User: The target is a bacterial ArsR family transcriptional regulator: MNDICSTNCKTAQLIAANRKKISRYKNFSKAVVFYKLLGNQTRQKILLILIKSELCVCDIAESINLSVPATSQQLKMLKQAGILVQRNTGKMVYYSFANLEVEGVITSLLSNIIEKI

The starting antibody Fv is: VH: DVQLQESGPSLVKPSQTLSLTCSVTGDSVTRIYWSWIRKFPGNRLEYMGYVTNKGGTYYNPSLKSRISITRDTSKNQYYLDLNSVTTEDTATYYCANHNFTYWGQGTLVTVSA VL: DIVLTQSPATLSVTPGNSVSLSCRASQSVDIQLHWYQQKSHESPRLLIKFASFLQSGIPSRFSGSGSGTDFTLSINSVETEDFGMYFCQQVLQKPFTFGGGTKLEIK

The predicted pose of the binder on its target:
Amino acid sequence: MNDICSTNCKTAQLIAANRKKISRYKNFSKAVVFYKLLGNQTRQKILLILIKSELCVCDIAESINLSVPATSQQLKMLKQAGILVQRNTGKMVYYSFANLEVEGVITSLLSNIIEKI
Amino acid sequence: DVQLQESGPSLVKPSQTLSLTCSVTGDSVTRIYWSWIRKFPGNRLEYMGYVTNKGGTYYNPSLKSRISITRDTSKNQYYLDLNSVTTEDTATYYCANHNFTYWGQGTLVTVSA
Amino acid sequence: DIVLTQSPATLSVTPGNSVSLSCRASQSVDIQLHWYQQKSHESPRLLIKFASFLQSGIPSRFSGSGSGTDFTLSINSVETEDFGMYFCQQVLQKPFTFGGGTKLEIK
């Protein structure tokens, strides 16, 4: 009988503290949705080109070589998740990042962190 | 297409409230965050704060309770109020959008007795 | 607050020559650094986002590099319209502080 796992390697206080940290974090589901949105090559292409400029749907579609309806569907997913915002002006619909914090994190992932791993 | 224009008094007496308006055309004050920045004599820039798309605010702690940023969605305007001004608040005041791609022309406000 | 130190304070250059402007942060800001140009009687103009992303409509002679604490704005073959003030801004941590600026002037 080799039941080494019957004893904790750490104190009960550390285990209780860790469980408390987990229970206090309220955003697991939202974070999972966010990470899943980033795990798609088409959406990564969209995000990459939006760093340099706000773009209309047609220009995004042309840049990533995708149909306008398919591109629009991807943009709506990113907007619903709070990553992008749209701006309507006349006949055109433009997309850009919702805020500096989201843009900064995504830019660092795409251009810095991924290159290091 | 997007334009921002600051307006308000160019001269304010010490201890009064400095009040400025940013008029936005080509965009909506409810769509994104909107910022106030100022530039002191001697080319020092200071980020003052913002109002969010949902009406929340952030204020630079250096300005503490002296600053208020509000908006009027029906006029598509947002506002800066800076209370209890001193001569050290003399600066050119700018409004800007959330990613700093659009700035107003700036308005010089002098605080003098 | 994160302090940004720009150097030199003034840089004299003959048009056609290339220059580099430095911005150093008091702590790491990763790539969260913007560069602006401000000419006399104008508002700031965003040149580069996130250390290296040249904004649409900005001439390709402008480029940015760096990460962490040390950042550089480079202008290849300076033109007469490039003279003015240049500011860096960190956008990692509120308040979003600015550097003291570098004045680019004709030699």

Where does it bind?

Advisor: All structures and binding outcomes here are computed predictions, not measurements. With each chain numbered sequentially, the light chain covers target Ile51, Lys52 and the helix bearing Glu103, Gly104 and Thr107. The heavy chain reaches target Arg87 and Phe97, and both meet target Leu100.

User: Take heavy-chain glycine 56 to asparagine, with light-chain leucine 54 to valine and glutamine 55 to methionine. Is predicted binding weaker, or stronger?

Advisor: The glycine has no steady contact, and the other two graze target Lys52. Probably neither: predicted binding is roughly equal. The methionine settles against Lys52 without evident benefit, so the starting design stays.

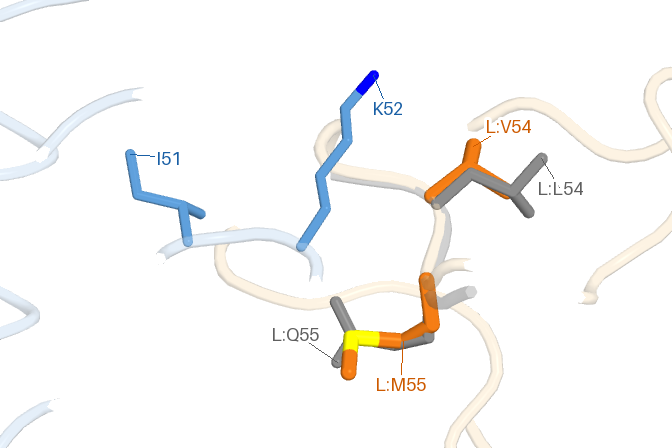
Light-chain Met55 and Val54 near target Ile51 and Lys52, with old side chains gray, new ones orange and the target blue. Only one of the repeated predictions is pictured each time, with dashes for its possible hydrogen bonds; the description keeps to bonds found in a majority of the models.

User: Does the modelled hold change with heavy-chain isoleucine 32 to tyrosine, plus light-chain glutamine 32 to lysine and phenylalanine 50 to isoleucine?

Advisor: The original isoleucine grazes target Val85, the glutamine hydrogen-bonds to target Gly104's backbone, and the phenylalanine covers target Glu103, Gly104 and Thr107. Yes, the predicted hold is far weaker. No reliable pose emerges; losing the ring may contribute.

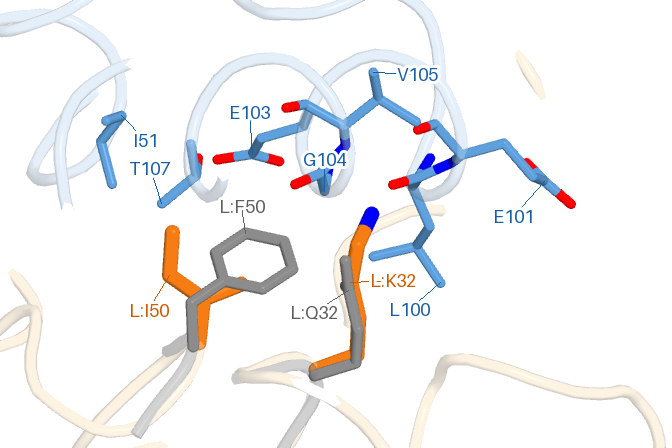
Light-chain Ile50 and Lys32, overlaid on the earlier pose, near target Gly104.

User: What is the expected effect of light-chain phenylalanine 50 to lysine and serine 56 to threonine?

Advisor: The ring lies on the target helix, and the serine bonds backbone to backbone with target Lys52. Binding is expected to diminish greatly. Placement becomes uncertain, perhaps because the flat patch at target Gly104 suits a ring.

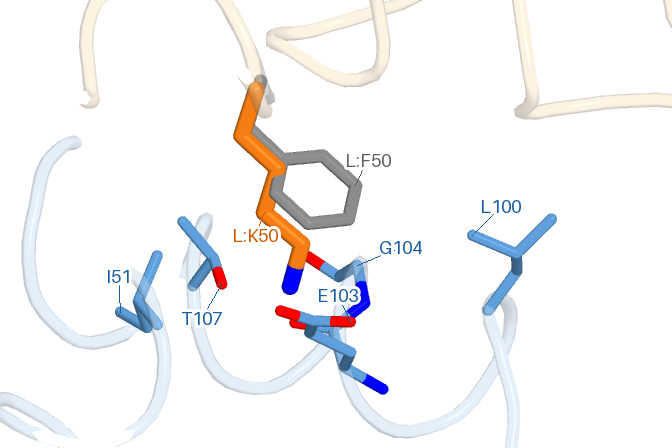
Light-chain Lys50, overlaid on the earlier pose, near target Glu103 and Gly104.

User: Any penalty from light-chain aspartate 30 to threonine and phenylalanine 96 to leucine?

Advisor: The aspartate hydrogen-bonds to target Ser108 and Asn112; the phenylalanine meets target Leu100. None; it's a predicted bonus, making this the best design so far. Both positions lose contact, but light-chain Lys94 gains a salt bridge to target Glu101, which may outweigh that.

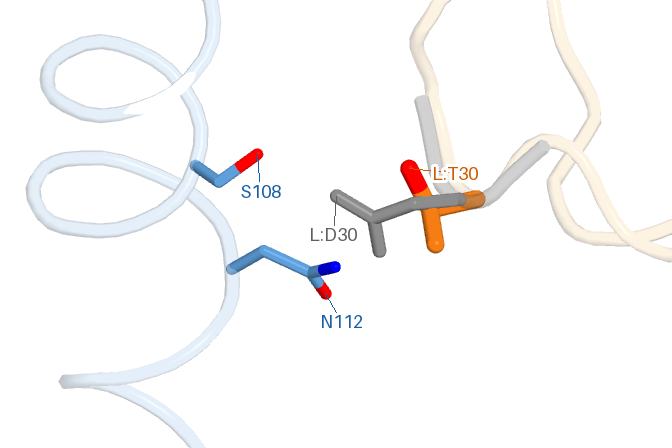
Light-chain Thr30 near target Ser108 and Asn112.

User: Is predicted binding unaffected by heavy-chain aspartate 27 to asparagine, with light-chain phenylalanine 50 to tryptophan and serine 56 to tyrosine?

Advisor: The originals contact target Arg87, the Gly104 patch and Lys52, respectively. Yes, essentially unaffected in the prediction, so none is kept. Tryptophan covers the patch and hydrogen-bonds to target Glu103, suggesting another aromatic fits, although light-chain Gln32 loses its contacts.

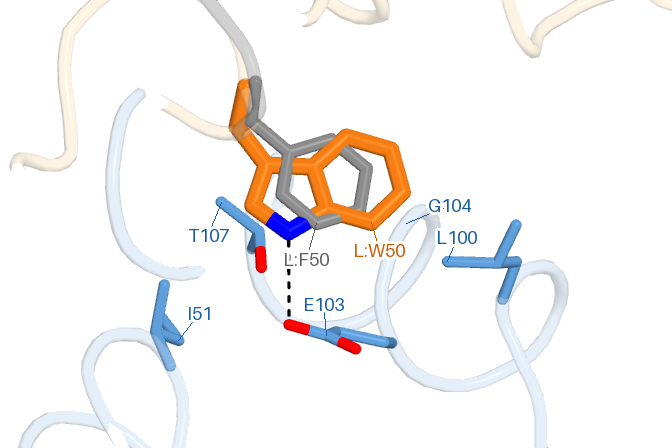
Light-chain Trp50 near target Glu103, Gly104 and Thr107.

User: With light-chain phenylalanine 53 to leucine and serine 56 to arginine, is predicted binding weaker, or stronger?

Advisor: This ring rests against target Ile51, Lys52, Thr107 and Ser111, and the serine bonds to Lys52. Predicted binding is far weaker. Without a dependable pose, lost ring packing is only a possible cause.

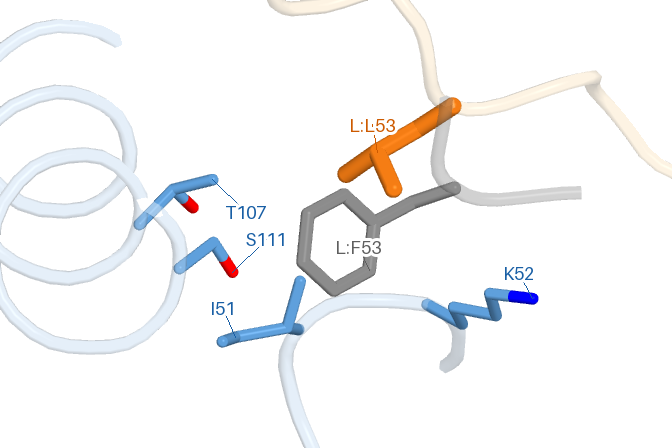
Light-chain Leu53 near target Ile51, Lys52 and Thr107.

User: Do light-chain lysine 49 to arginine and glutamine 55 to arginine alter the predicted hold?

Advisor: Both originals hydrogen-bond to target Ile51's backbone, and the lysine pairs with target Glu103. Yes, the modelled hold falls sharply. Light-chain Arg49 keeps both links, but light-chain Arg55 loses its bond, and contacts elsewhere disappear. Two arginines may crowd this spot.

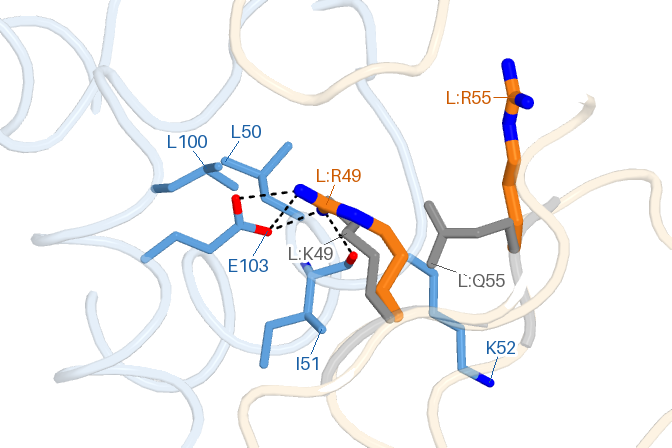
Light-chain Arg49 and Arg55 near target Ile51 and Glu103.

User: What should I expect from light-chain phenylalanine 50 to isoleucine, leucine 54 to phenylalanine and serine 56 to arginine?

Advisor: The first covers target Gly104, while the others meet target Lys52. Expect greatly diminished binding. The mutant has no convincing placement, again consistent with needing a ring over Gly104.

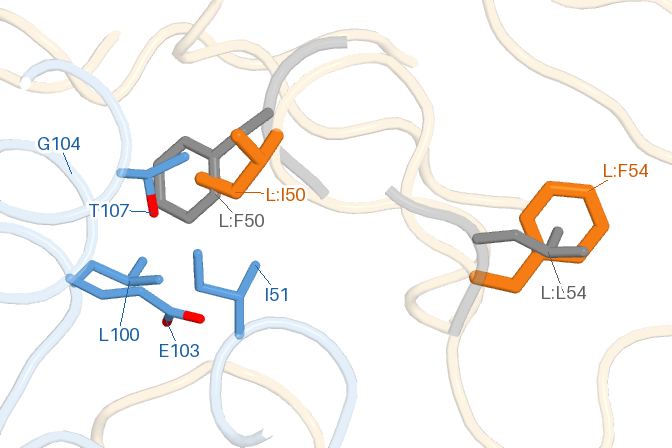
Light-chain Ile50 and Phe54 with target Ile51 and Gly104.

User: Any penalty from heavy-chain aspartate 27 to lysine and tyrosine 33 to aspartate, plus light-chain isoleucine 31 to histidine?

Advisor: In order, the originals touch target Arg87, Asn99 (faintly) and Thr107. Yes, a large predicted penalty. Lysine might repel Arg87, but there is no trustworthy pose to check.

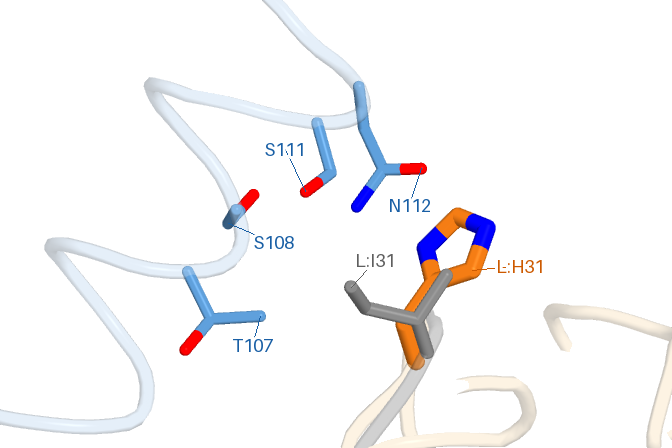
Light-chain His31 near target Thr107 and Ser108.

User: Would heavy-chain glycine 26 to glutamine and light-chain leucine 54 to glycine leave modelled binding unchanged?

Advisor: The originals only brush target Arg87 and Lys52, respectively. No, predicted binding rises, and both substitutions are kept. The glutamine forms a backbone hydrogen bond with Arg87, which may help, though neither change is isolated.

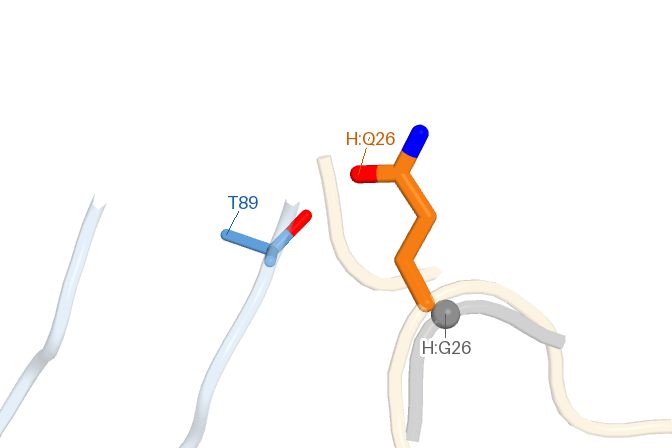
Heavy-chain Gln26 near target Thr89.

User: Is expected binding weaker or stronger with light-chain threonine 30 to valine and phenylalanine 53 to glycine?

Advisor: The threonine skims target Ser108; the ring spans target Ile51, Lys52 and Thr107. Much weaker, the prediction says. No clear pose remains, plausibly because glycine leaves the ring's space empty.

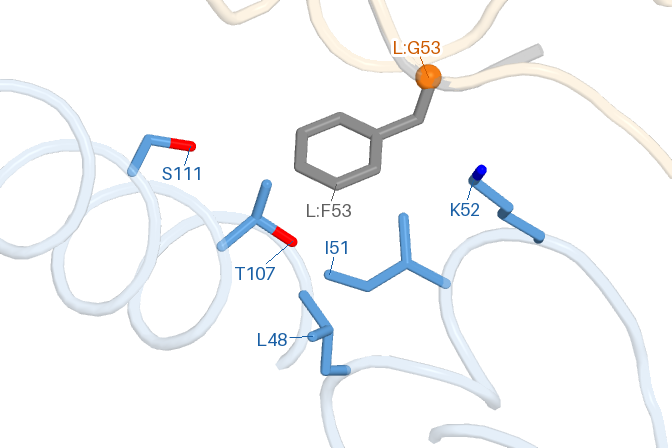
Light-chain Gly53, overlaid on the earlier pose, near target Ile51 and Thr107.

User: Does the predicted grip differ with heavy-chain tyrosine 33 to phenylalanine, plus light-chain glycine 54 to phenylalanine and serine 56 to threonine?

Advisor: The tyrosine grazes target Asn99 and Glu101; the others meet target Lys52. Yes, the computed grip is far weaker. Threonine keeps the backbone bond, but light-chain Gln55 loses its bond to target Ile51, suggesting a disturbed loop.

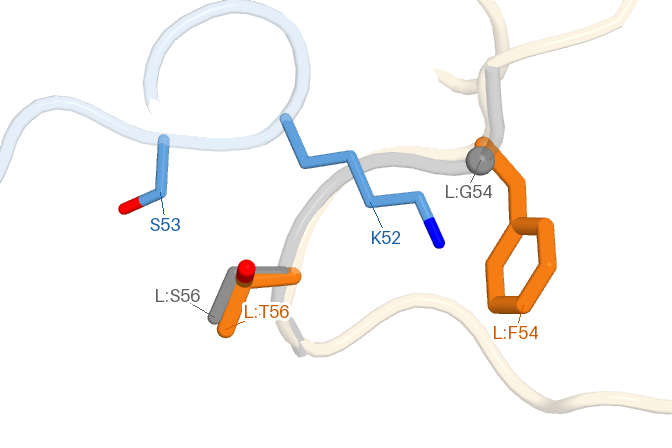
Light-chain Thr56 and Phe54 near target Lys52 and Ser53.

User: What is expected from heavy-chain glutamine 26 to glycine and asparagine 99 to serine, with light-chain glutamine 55 to methionine?

Advisor: These respectively bond to target Arg87, brush target Leu100 and bond to target Ile51. Binding is expected to diminish. Glycine keeps the Arg87 bond, so likelier causes are the lost Ile51 bond and lost contacts from heavy-chain His98 to target Phe97 and heavy-chain Phe100 to target Leu100.

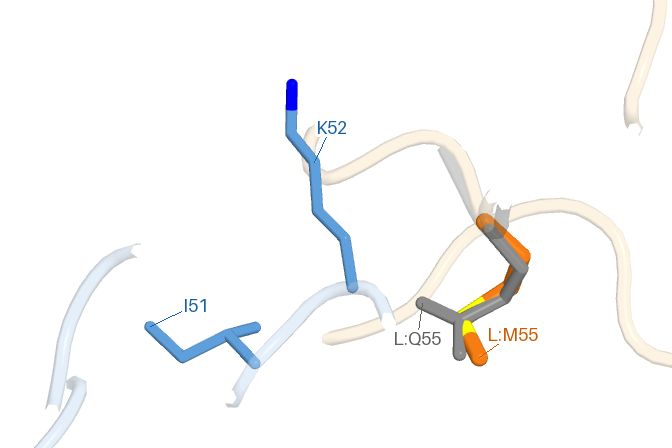
Light-chain Met55 near target Ile51 and Lys52.

User: Any cost to heavy-chain aspartate 27 to phenylalanine and light-chain glycine 54 to serine?

Advisor: The aspartate lies against target Arg87, and the glycine skims target Lys52. Yes, a steep predicted cost. The pose is unresolved, so contacts cannot explain it.

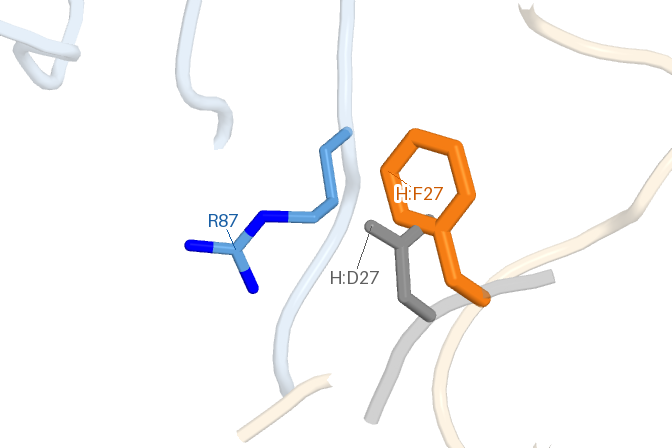
Heavy-chain Phe27 near target Arg87.

User: Is modelled binding unaffected by heavy-chain tyrosine 33 to phenylalanine, with light-chain lysine 49 to glutamate and lysine 94 to glutamine?

Advisor: The tyrosine grazes target Asn99, while the lysines form salt bridges with target Glu103 and Glu101. No, predicted binding drops greatly. No credible pose emerges, probably because both positive partners vanish and an acid would face Glu103.

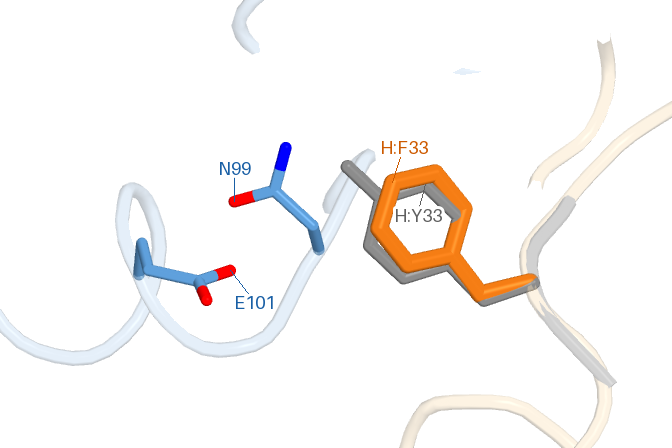
Heavy-chain Phe33, overlaid on the earlier pose, near target Asn99 and Glu101.

User: Is predicted binding weaker or stronger with heavy-chain aspartate 27 to tyrosine and light-chain phenylalanine 53 to isoleucine?

Advisor: The aspartate meets target Arg87; the ring meets target Ile51, Lys52 and Thr107. Far weaker, in the prediction. Placement is uncertain, and a branched side chain may replace the ring poorly, though either substitution could be responsible.

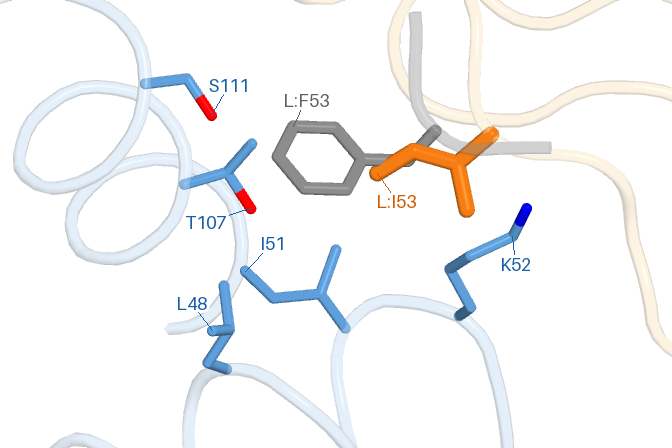
Light-chain Ile53 near target Ile51, Lys52 and Thr107.

User: Does the modelled hold change with heavy-chain tyrosine 33 to glutamate and asparagine 99 to arginine, plus light-chain glutamine 32 to histidine?

Advisor: The tyrosine brushes target Asn99 and Glu101, the asparagine brushes target Leu100, and the glutamine rests on target Gly104. Yes, the predicted hold improves, and all three are kept. The arginine lies along target Phe97, Asn99 and Leu100 and pairs with target Glu103, while heavy-chain Tyr102 gains a hydrogen bond to target Glu54. These may outweigh placing the new glutamate near target Glu101, but no substitution can be credited alone.

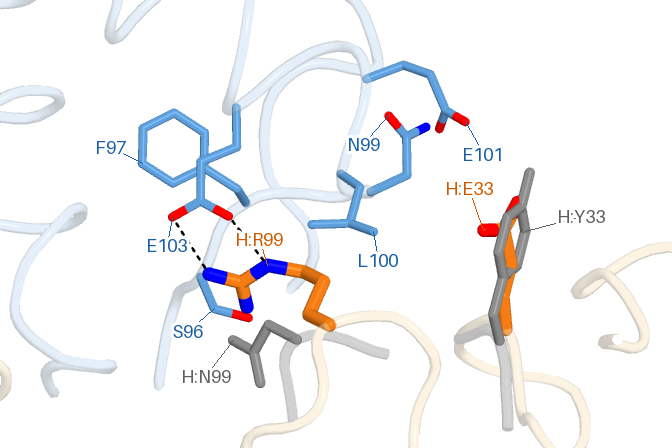
Heavy-chain Arg99 and Glu33 near target Leu100, Glu101 and Glu103.

User: Which design is best overall?

Advisor: That last mutant, predicted to bind far better than the start, with moderate confidence in its interface. It carries heavy-chain Gln26, Glu33 and Arg99, and light-chain Thr30, His32, Gly54 and Leu96: VH: DVQLQESGPSLVKPSQTLSLTCSVTQDSVTRIEWSWIRKFPGNRLEYMGYVTNKGGTYYNPSLKSRISITRDTSKNQYYLDLNSVTTEDTATYYCANHRFTYWGQGTLVTVSA VL: DIVLTQSPATLSVTPGNSVSLSCRASQSVTIHLHWYQQKSHESPRLLIKFASFGQSGIPSRFSGSGSGTDFTLSINSVETEDFGMYFCQQVLQKPLTFGGGTKLEIK

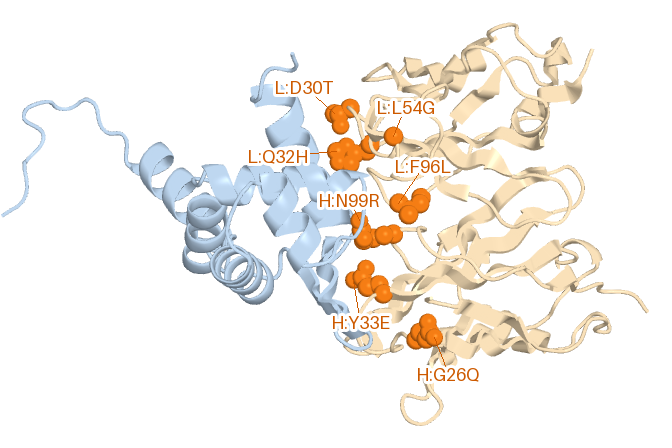
The final complex, with the target pale blue, the binder pale orange and substituted side chains as orange spheres.

User: What does this target want from a binder?

Advisor: The predictions favor aromatic rings at light-chain 50, over target Gly104, and light-chain 53, against target Ile51, Lys52 and Thr107. They favor positive partners for the target's acids: light-chain Lys49 and heavy-chain Arg99 for Glu103, and light-chain Lys94 for Glu101. Light-chain Gln55 and Ser56 add hydrogen bonds to the target backbone at Ile51 and Lys52.

They disfavor removing either ring, replacing both lysines, pairing arginines at light-chain 49 and 55, or putting lysine or an aromatic at heavy-chain 27. Every mutant combines substitutions, so these preferences remain inferences.